Biochemist: The target is a glutaredoxin-like domain from Pseudomonadota: MMKVDPAIDLVVYGREACHLCEQMVQALKQHQSRLSFDFQVIDIDTDSQLVSRYNDKVPVLMSLSGQKEICRYYLDTSALDDYLASFR

The starting nanobody, numbered sequentially along its chain, is: QVQLQESGGGLVQAGGSLRLSCAASGTSNKIAFAGWYRQAPGKERELVASINLNGRTYYADSVKGRFTISRDNAKNTVYLQMNSLKPEDTAVYYCAVLLLEGDPWRFGRLYWGQGTQVTVSS

The two are predicted to dock like this:
Amino acid sequence: MMKVDPAIDLVVYGREACHLCEQMVQALKQHQSRLSFDFQVIDIDTDSQLVSRYNDKVPVLMSLSGQKEICRYYLDTSALDDYLASFR
Amino acid sequence: QVQLQESGGGLVQAGGSLRLSCAASGTSNKIAFAGWYRQAPGKERELVASINLNGRTYYADSVKGRFTISRDNAKNTVYLQMNSLKPEDTAVYYCAVLLLEGDPWRFGRLYWGQGTQVTVSS
């Protein structure tokens, strides 16, 4: 039986040489010990529309399918947990 | 090296159907996320439908019940079945794909197709 929830397409919009981006990724990896979810990091510098929208505003934790910003700069675990709970 | 081949667009009368295809080549990585976006003249690009690695789908409210996204992992292809088409569905449709990376520290990117025109006449 395929378990659809909480299959989430979370991404971090980030860039190389970004201290806050590294901190958010580390916080997300630590939070994975408590909740089941996956995420990937997208380098905004590979996508001109992402640069146009998020330049100087990274990192951003996003749901691609929900088109929803969950938090930016620092991981907001309450916002993430609330978002993940909405897929029950 | 990664290439997306889109097909299936065209001209159709209102009430008709089209099926868009997006085939990824040049990679053995699985598709972690695939989305169909559309952009009409003078409008922002909008996500119409998406499907993730586990098969979870999303649909914009404007297309719910009319459009169906699906994937064929053996062909590394994503489909958008568009039924009950309306003139307001007229747009260029783009496939976007995020490939699964094994290491979350390795930066990924979205790959985009070149776009296929869908025109729905009354």
């Amino acid at each position: 039986m395929m378990k659809v929830d909480p299959a989430i397409d979370l991404v971090v919009y980030g860039r190389e040489a970004c201290h806050l981006c590294e901190q958010m990724v580390q916080a997300l990896k630590q939070h994975q010990s408590r909740l089941s979810f996956d995420f990937q990091v997208i380098d905004i510098d590979t996508d001109s529309q992402l640069v146009s929208r998020y330049n100087d505003k990274v990192p951003v934790l996003m749901s691609l399918s929900g088109q929803k910003e969950i938090c930016r700069y620092y991981l907001d675990t309450s916002a993430l947990d609330d978002y993940l709970a909405s897929f029950r | 090296q990664v290439q997306l081949q889109e097909s299936g667009g065209g001209l159709v009368q209102a009430g008709g159907s089209l099926r868009l295809s997006c085939a990824a080549s040049g990679t053995s990585n699985k598709i972690a996320f695939a989305g169909w976006y559309r952009q009409a003249p003078g409008k922002e690009r909008e996500l119409v439908a998406s499907i993730n690695l586990n098969g979870r789908t999303y649909y914009a409210d404007s297309v719910k019940g009319r459009f169906t996204i699906s994937r064929d992992n053996a062909k590394n292809t994503v489909y958008l079945q568009m039924n009950s088409l309306k003139p307001e569905d007229t747009a260029v449709y783009y496939c976007a794909v995020l490939l699964l990376e094994g290491d979350p520290w390795r930066f990924g990117r979205l790959y985009w197709g070149q776009g296929t025109q869908v025109t729905v006449s009354s």

Structural biologist: Every structure and binding effect here is a model's prediction, presumably reasonable but not measured.

Biochemist: What does Phe33Asn do in the nanobody's CDR1?

Structural biologist: Phe33 rests against target Asp9, Leu64 and Ser65. The variant scores below the starting design. Asn33 hydrogen-bonds to the backbone of target Ile8 and the nanobody sits differently, perhaps because no ring covers Leu64.

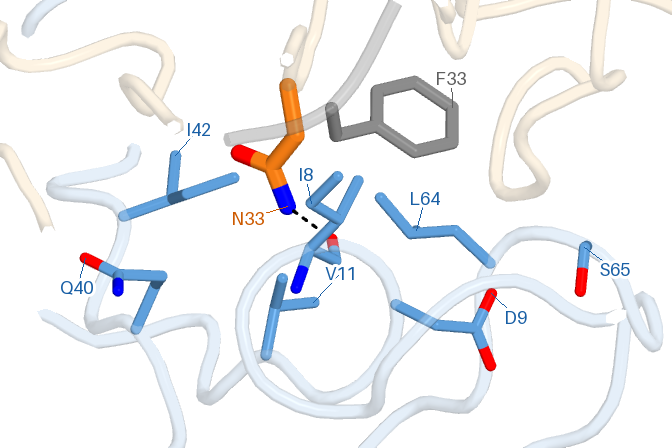
Phe33Asn near target Ile8, Asp9 and Leu64, with the old side chain gray, the new one orange and target residues blue. Throughout, dashed lines are the polar contacts of just the one model drawn; a bond that most other predictions lack is treated as absent in the text.

Biochemist: And Asn54His/Leu98Asp/Pro104Arg?

Structural biologist: The original residues contact target Ala7, Ile42 and Phe39, respectively. The predicted effect is strongly negative, with no reliable placement. Charges replacing nonpolar contacts could be responsible, but no change is isolated.

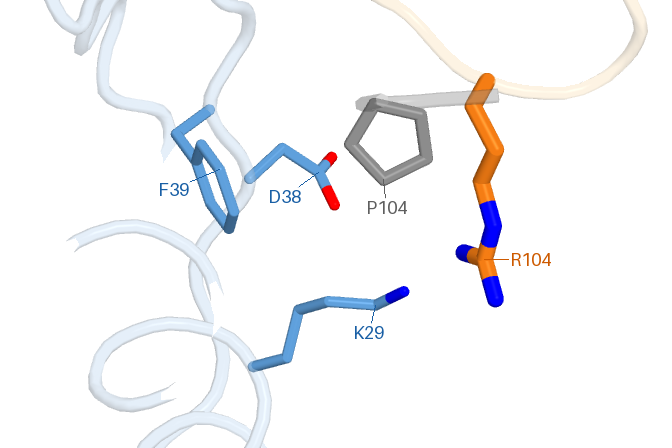
Pro104Arg, overlaid on the earlier pose, near target Lys29, Asp38 and Phe39.

Biochemist: What about Ser50Met/Asn54Phe/Phe107Ile?

Structural biologist: Ser50 grazes target Ser65, Asn54 meets Ala7, and Phe107 spans target Gly14, Arg15, Glu16, Val41 and Asp43. The calculation heavily disfavors this variant and cannot place it confidently. Losing the broad ring is one possible cause.

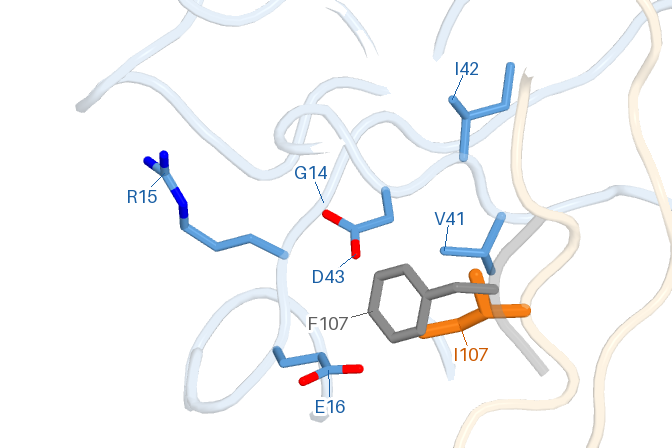
Phe107Ile near target Arg15, Glu16, Val41 and Asp43.

Biochemist: How does Leu98Tyr fare in CDR3?

Structural biologist: Leu98 lies against Ile42 on a target strand. Tyrosine scores far below it, leaving the binding mode uncertain. The space probably cannot accommodate a large ring.

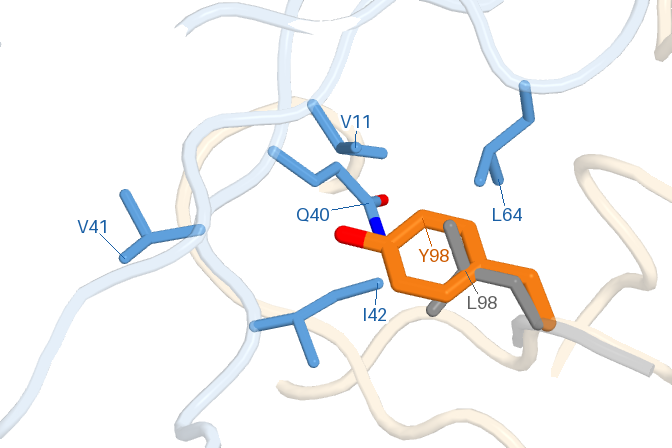
Leu98Tyr, overlaid on the earlier pose, near target Val11, Ile42 and Leu64.

Biochemist: And Phe33Asn/Leu100Asp/Gly108Phe?

Structural biologist: Phe33 covers target Leu64, Leu100 brushes Gln40, and Gly108 pairs its backbone with target Val41 and Asp43. The combination is predicted to diminish binding sharply, and no dependable complex emerges. Phe33Asn alone costs less, so the other changes probably add harm.

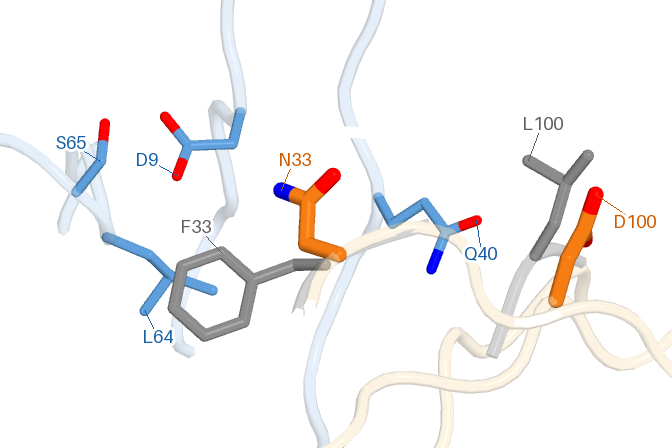
Phe33Asn/Leu100Asp, overlaid on the earlier pose, near target Asp9, Gln40 and Leu64.

Biochemist: What happens with Glu101Leu?

Structural biologist: In CDR3, Glu101 touches target Gln40 and shares a backbone hydrogen bond with it. The predicted effect is positive, making this the current lead. Leucine keeps both contacts, so they don't explain the gain, though shedding a charge may make burial easier.

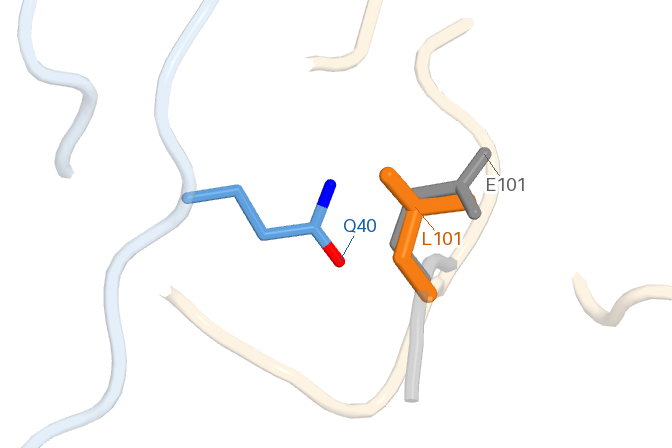
Glu101Leu beside target Gln40.

Biochemist: And Asn52Lys, in CDR2?

Structural biologist: Asn52 only skims target Ala7 and Ile8 in the current lead. The calculation disfavors the change. Lysine reaches target Asp9 without forming a salt bridge, so its charge may go uncompensated.

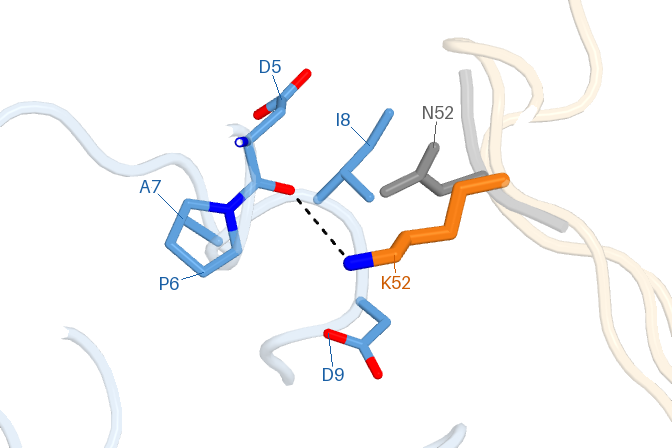
Asn52Lys near target Ala7, Ile8 and Asp9.

Biochemist: What does Phe107Lys do?

Structural biologist: The ring lies across target Arg15, Glu16, Val41 and Asp43. This variant scores below the current lead. Lys107 forms a salt bridge with Glu16, but the ring's other contacts vanish, as do backbone bonds from nanobody Leu99 and Leu101 to target Gln40. An ion pair seems a poor substitute for broad packing.

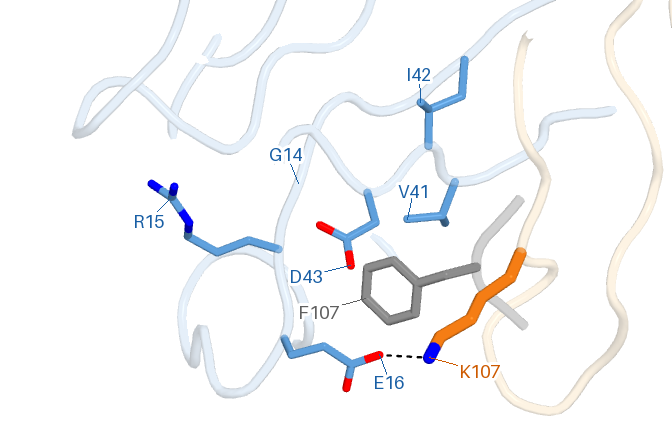
Phe107Lys near target Arg15, Glu16, Val41 and Asp43.

Biochemist: How about Leu110Asn?

Structural biologist: Like Leu98, this CDR3 leucine leans on target Ile42. The predicted effect is severely negative, and the docking becomes unreliable. A polar amide is probably a poor cover for that hydrophobic spot.

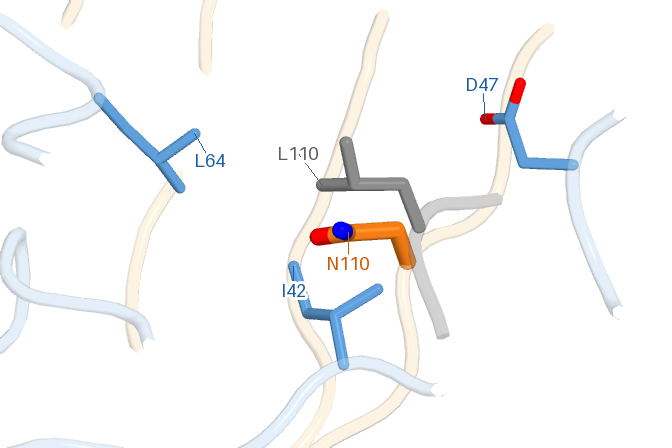
Leu110Asn, overlaid on the earlier pose, near target Ile42, Asp47 and Leu64.

Biochemist: And Trp105Gly?

Structural biologist: Trp105 sits against Val25 and Gln26 on a target helix. The change is predicted to boost binding and joins Glu101Leu in the current lead. Glycine hardly reaches target Val25, Lys29 and Val41, while nanobody Arg56 gains contact with target Phe87. Removing bulk may let CDR3 settle, though the contacts give no clear explanation.

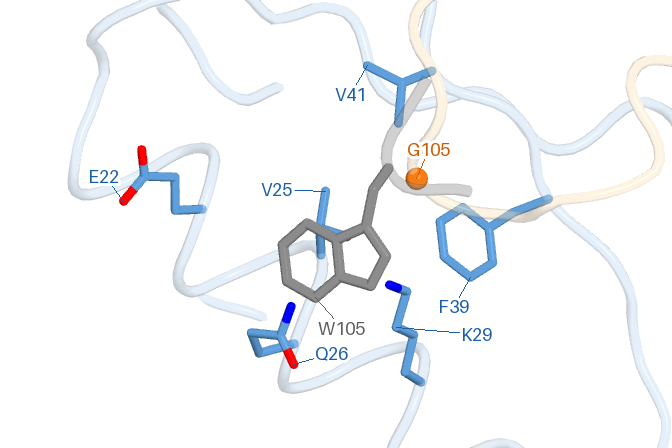
Trp105Gly near target Val25, Gln26 and Lys29.

Biochemist: What about Asn54Gly?

Structural biologist: Asn54 now touches target Pro6. The variant scores level with the current lead and is not kept. That contact fades while nanobody Ala32 meets target Ile8, possibly compensating.

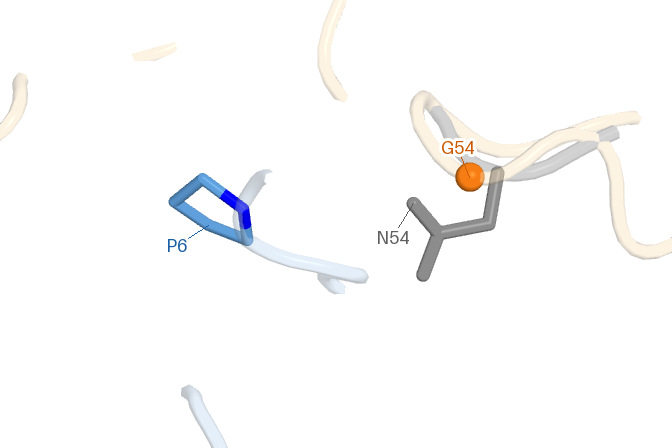
Asn54Gly beside target Pro6.

Biochemist: And Tyr58Asn?

Structural biologist: This CDR2 tyrosine rests on target Ser65. The predicted effect is neutral, so the current lead stands. Asparagine maintains the contact, suggesting the ring is dispensable.

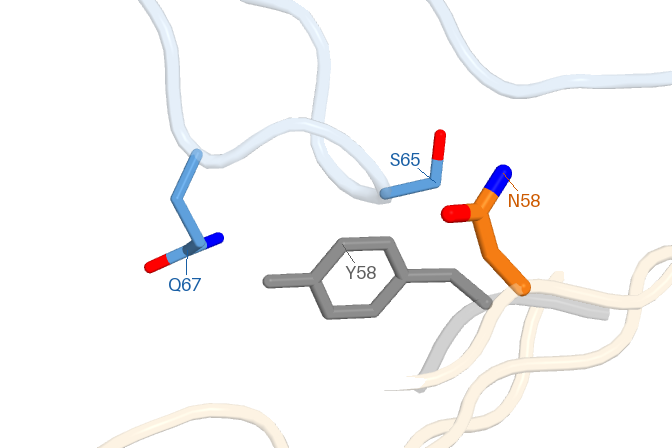
Tyr58Asn near target Ser65 and Gln67.

Biochemist: What about Tyr58Asn/Gly108Thr/Leu110Ile?

Structural biologist: Tyr58 meets target Ser65, Gly108 bonds to the Val41 and Asp43 backbone, and Leu110 covers Ile42. The calculation favors this variant, and all three changes enter the current lead. Both CDR3 positions keep their contacts, Asn58 loosens from Ser65, and nanobody Asn54 gains a hydrogen bond to target Asp5. Since Tyr58Asn alone is neutral, the gain may come from CDR3, where beta-branched residues would suit strand pairing, but neither change there is isolated.

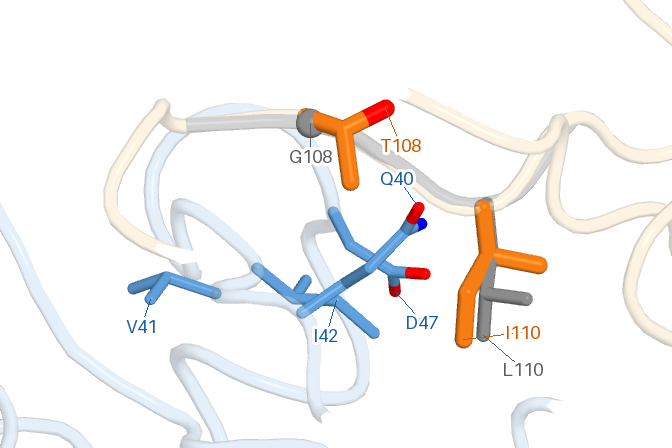
Gly108Thr/Leu110Ile near target Gln40, Val41 and Ile42.

Biochemist: How does Phe33Trp fare?

Structural biologist: Phe33 contacts target Leu64 and Ser65. Predicted binding is essentially unchanged, and phenylalanine stays. Tryptophan adds hydrogen bonds to target Asp9 and Ser65 while still touching Leu64, so aromatic coverage seems to matter more than those bonds.

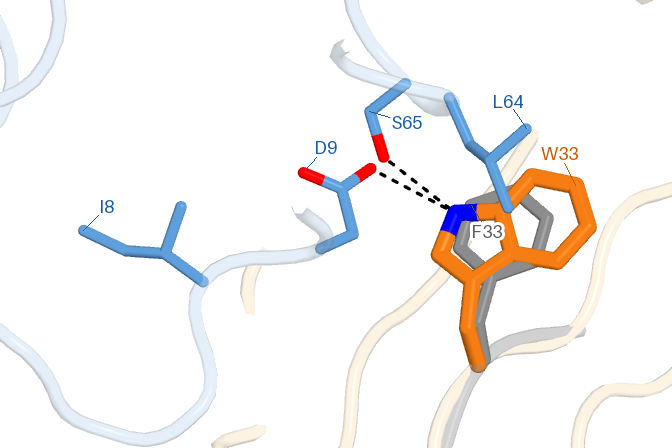
Phe33Trp near target Asp9, Leu64 and Ser65.

Biochemist: And Ser50Asn?

Structural biologist: Ser50 makes only glancing contact with target Ser65. The variant scores about the same and is not adopted. Asparagine hydrogen-bonds to the Ser65 backbone, but nanobody Asn52 and Asn54 lose target Ala7, a seemingly even trade.

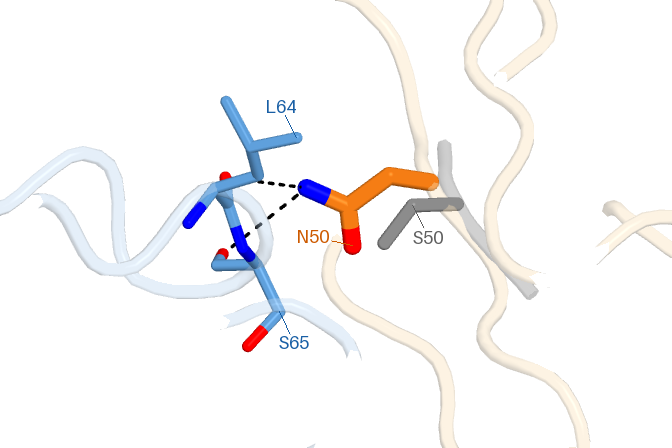
Ser50Asn near target Leu64 and Ser65.

Biochemist: What does Leu53Ile/Phe107Trp/Thr108Ala do?

Structural biologist: Leu53 touches target Pro6, Phe107 spans Arg15, Glu16 and Val41 through Asp43, and Thr108 pairs with the Val41 and Asp43 backbone. Together the changes are predicted to diminish binding. Ile53 shifts to target Ile8 and Trp107 adds Gly14, but Ala108 loses the Asp43 bond and CDR2 releases target Asp5 and Ala7. Those losses may outweigh the additions, though no single change can be blamed.

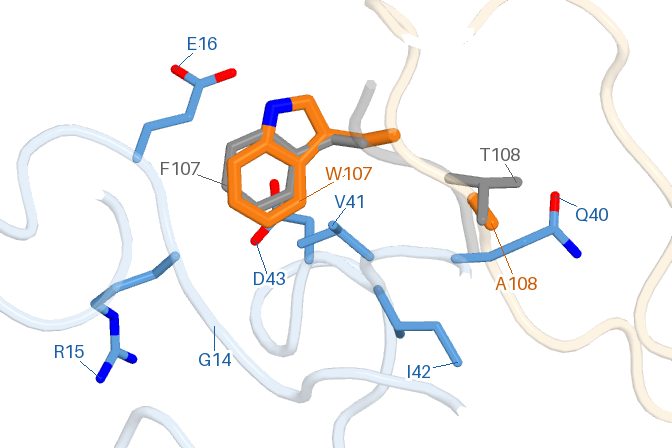
Phe107Trp/Thr108Ala near target Gly14, Val41 and Asp43.

Biochemist: And Thr108Val?

Structural biologist: Thr108 makes those backbone bonds to target Val41 and Asp43. Valine is disfavored by the calculation. It preserves the bonds and touches target Gln40 and Ile42, while nanobody Leu101 loses its packing against Gln40. The shapes are similar, so threonine's hydroxyl may suit this site better than a methyl.

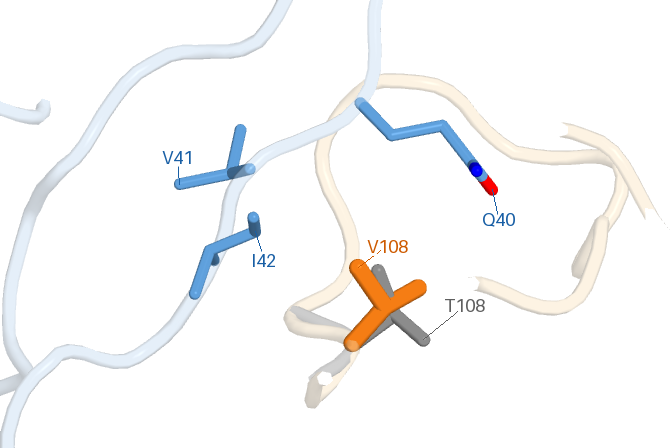
Thr108Val near target Gln40, Val41 and Ile42.

Biochemist: Which design is best overall?

Structural biologist: Tyr58Asn/Glu101Leu/Trp105Gly/Gly108Thr/Leu110Ile scores far above the start, with a confidently predicted interface: QVQLQESGGGLVQAGGSLRLSCAASGTSNKIAFAGWYRQAPGKERELVASINLNGRTNYADSVKGRFTISRDNAKNTVYLQMNSLKPEDTAVYYCAVLLLLGDPGRFTRIYWGQGTQVTVSS

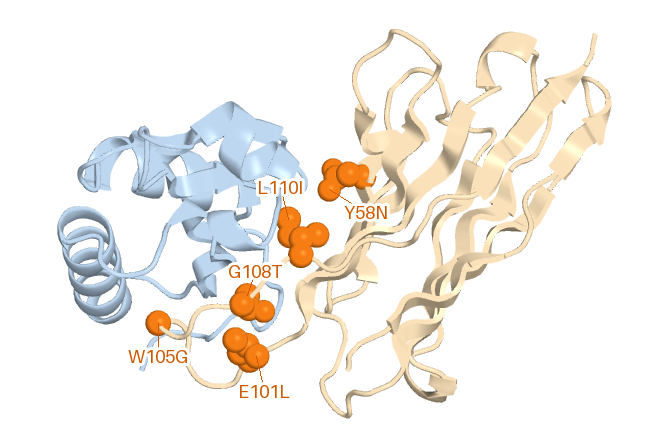
The final complex, with the target pale blue, the nanobody pale orange and side chains differing from the start as orange spheres.

Biochemist: What does this target want from a binder?

Structural biologist: The predictions favor a CDR3 running along the target strand from Gln40 to Asp43, held by backbone bonds from nanobody positions 99, 101 and 108. They prefer leucine to glutamate at 101 and threonine to valine at 108. Target Ile42 wants aliphatic cover from nanobody 98 and 110, while Phe107 spreads toward target Arg15 and Glu16. An aromatic at 33 suits target Leu64, and glycine beats tryptophan at 105, facing the helix. Nanobody 50, 54 and 58 tolerate some variation.

The calculations argue against tyrosine at 98, asparagine at 33 or 110, and lysine at 52 or 107. An extra hydrogen bond or salt bridge does not by itself improve predicted binding.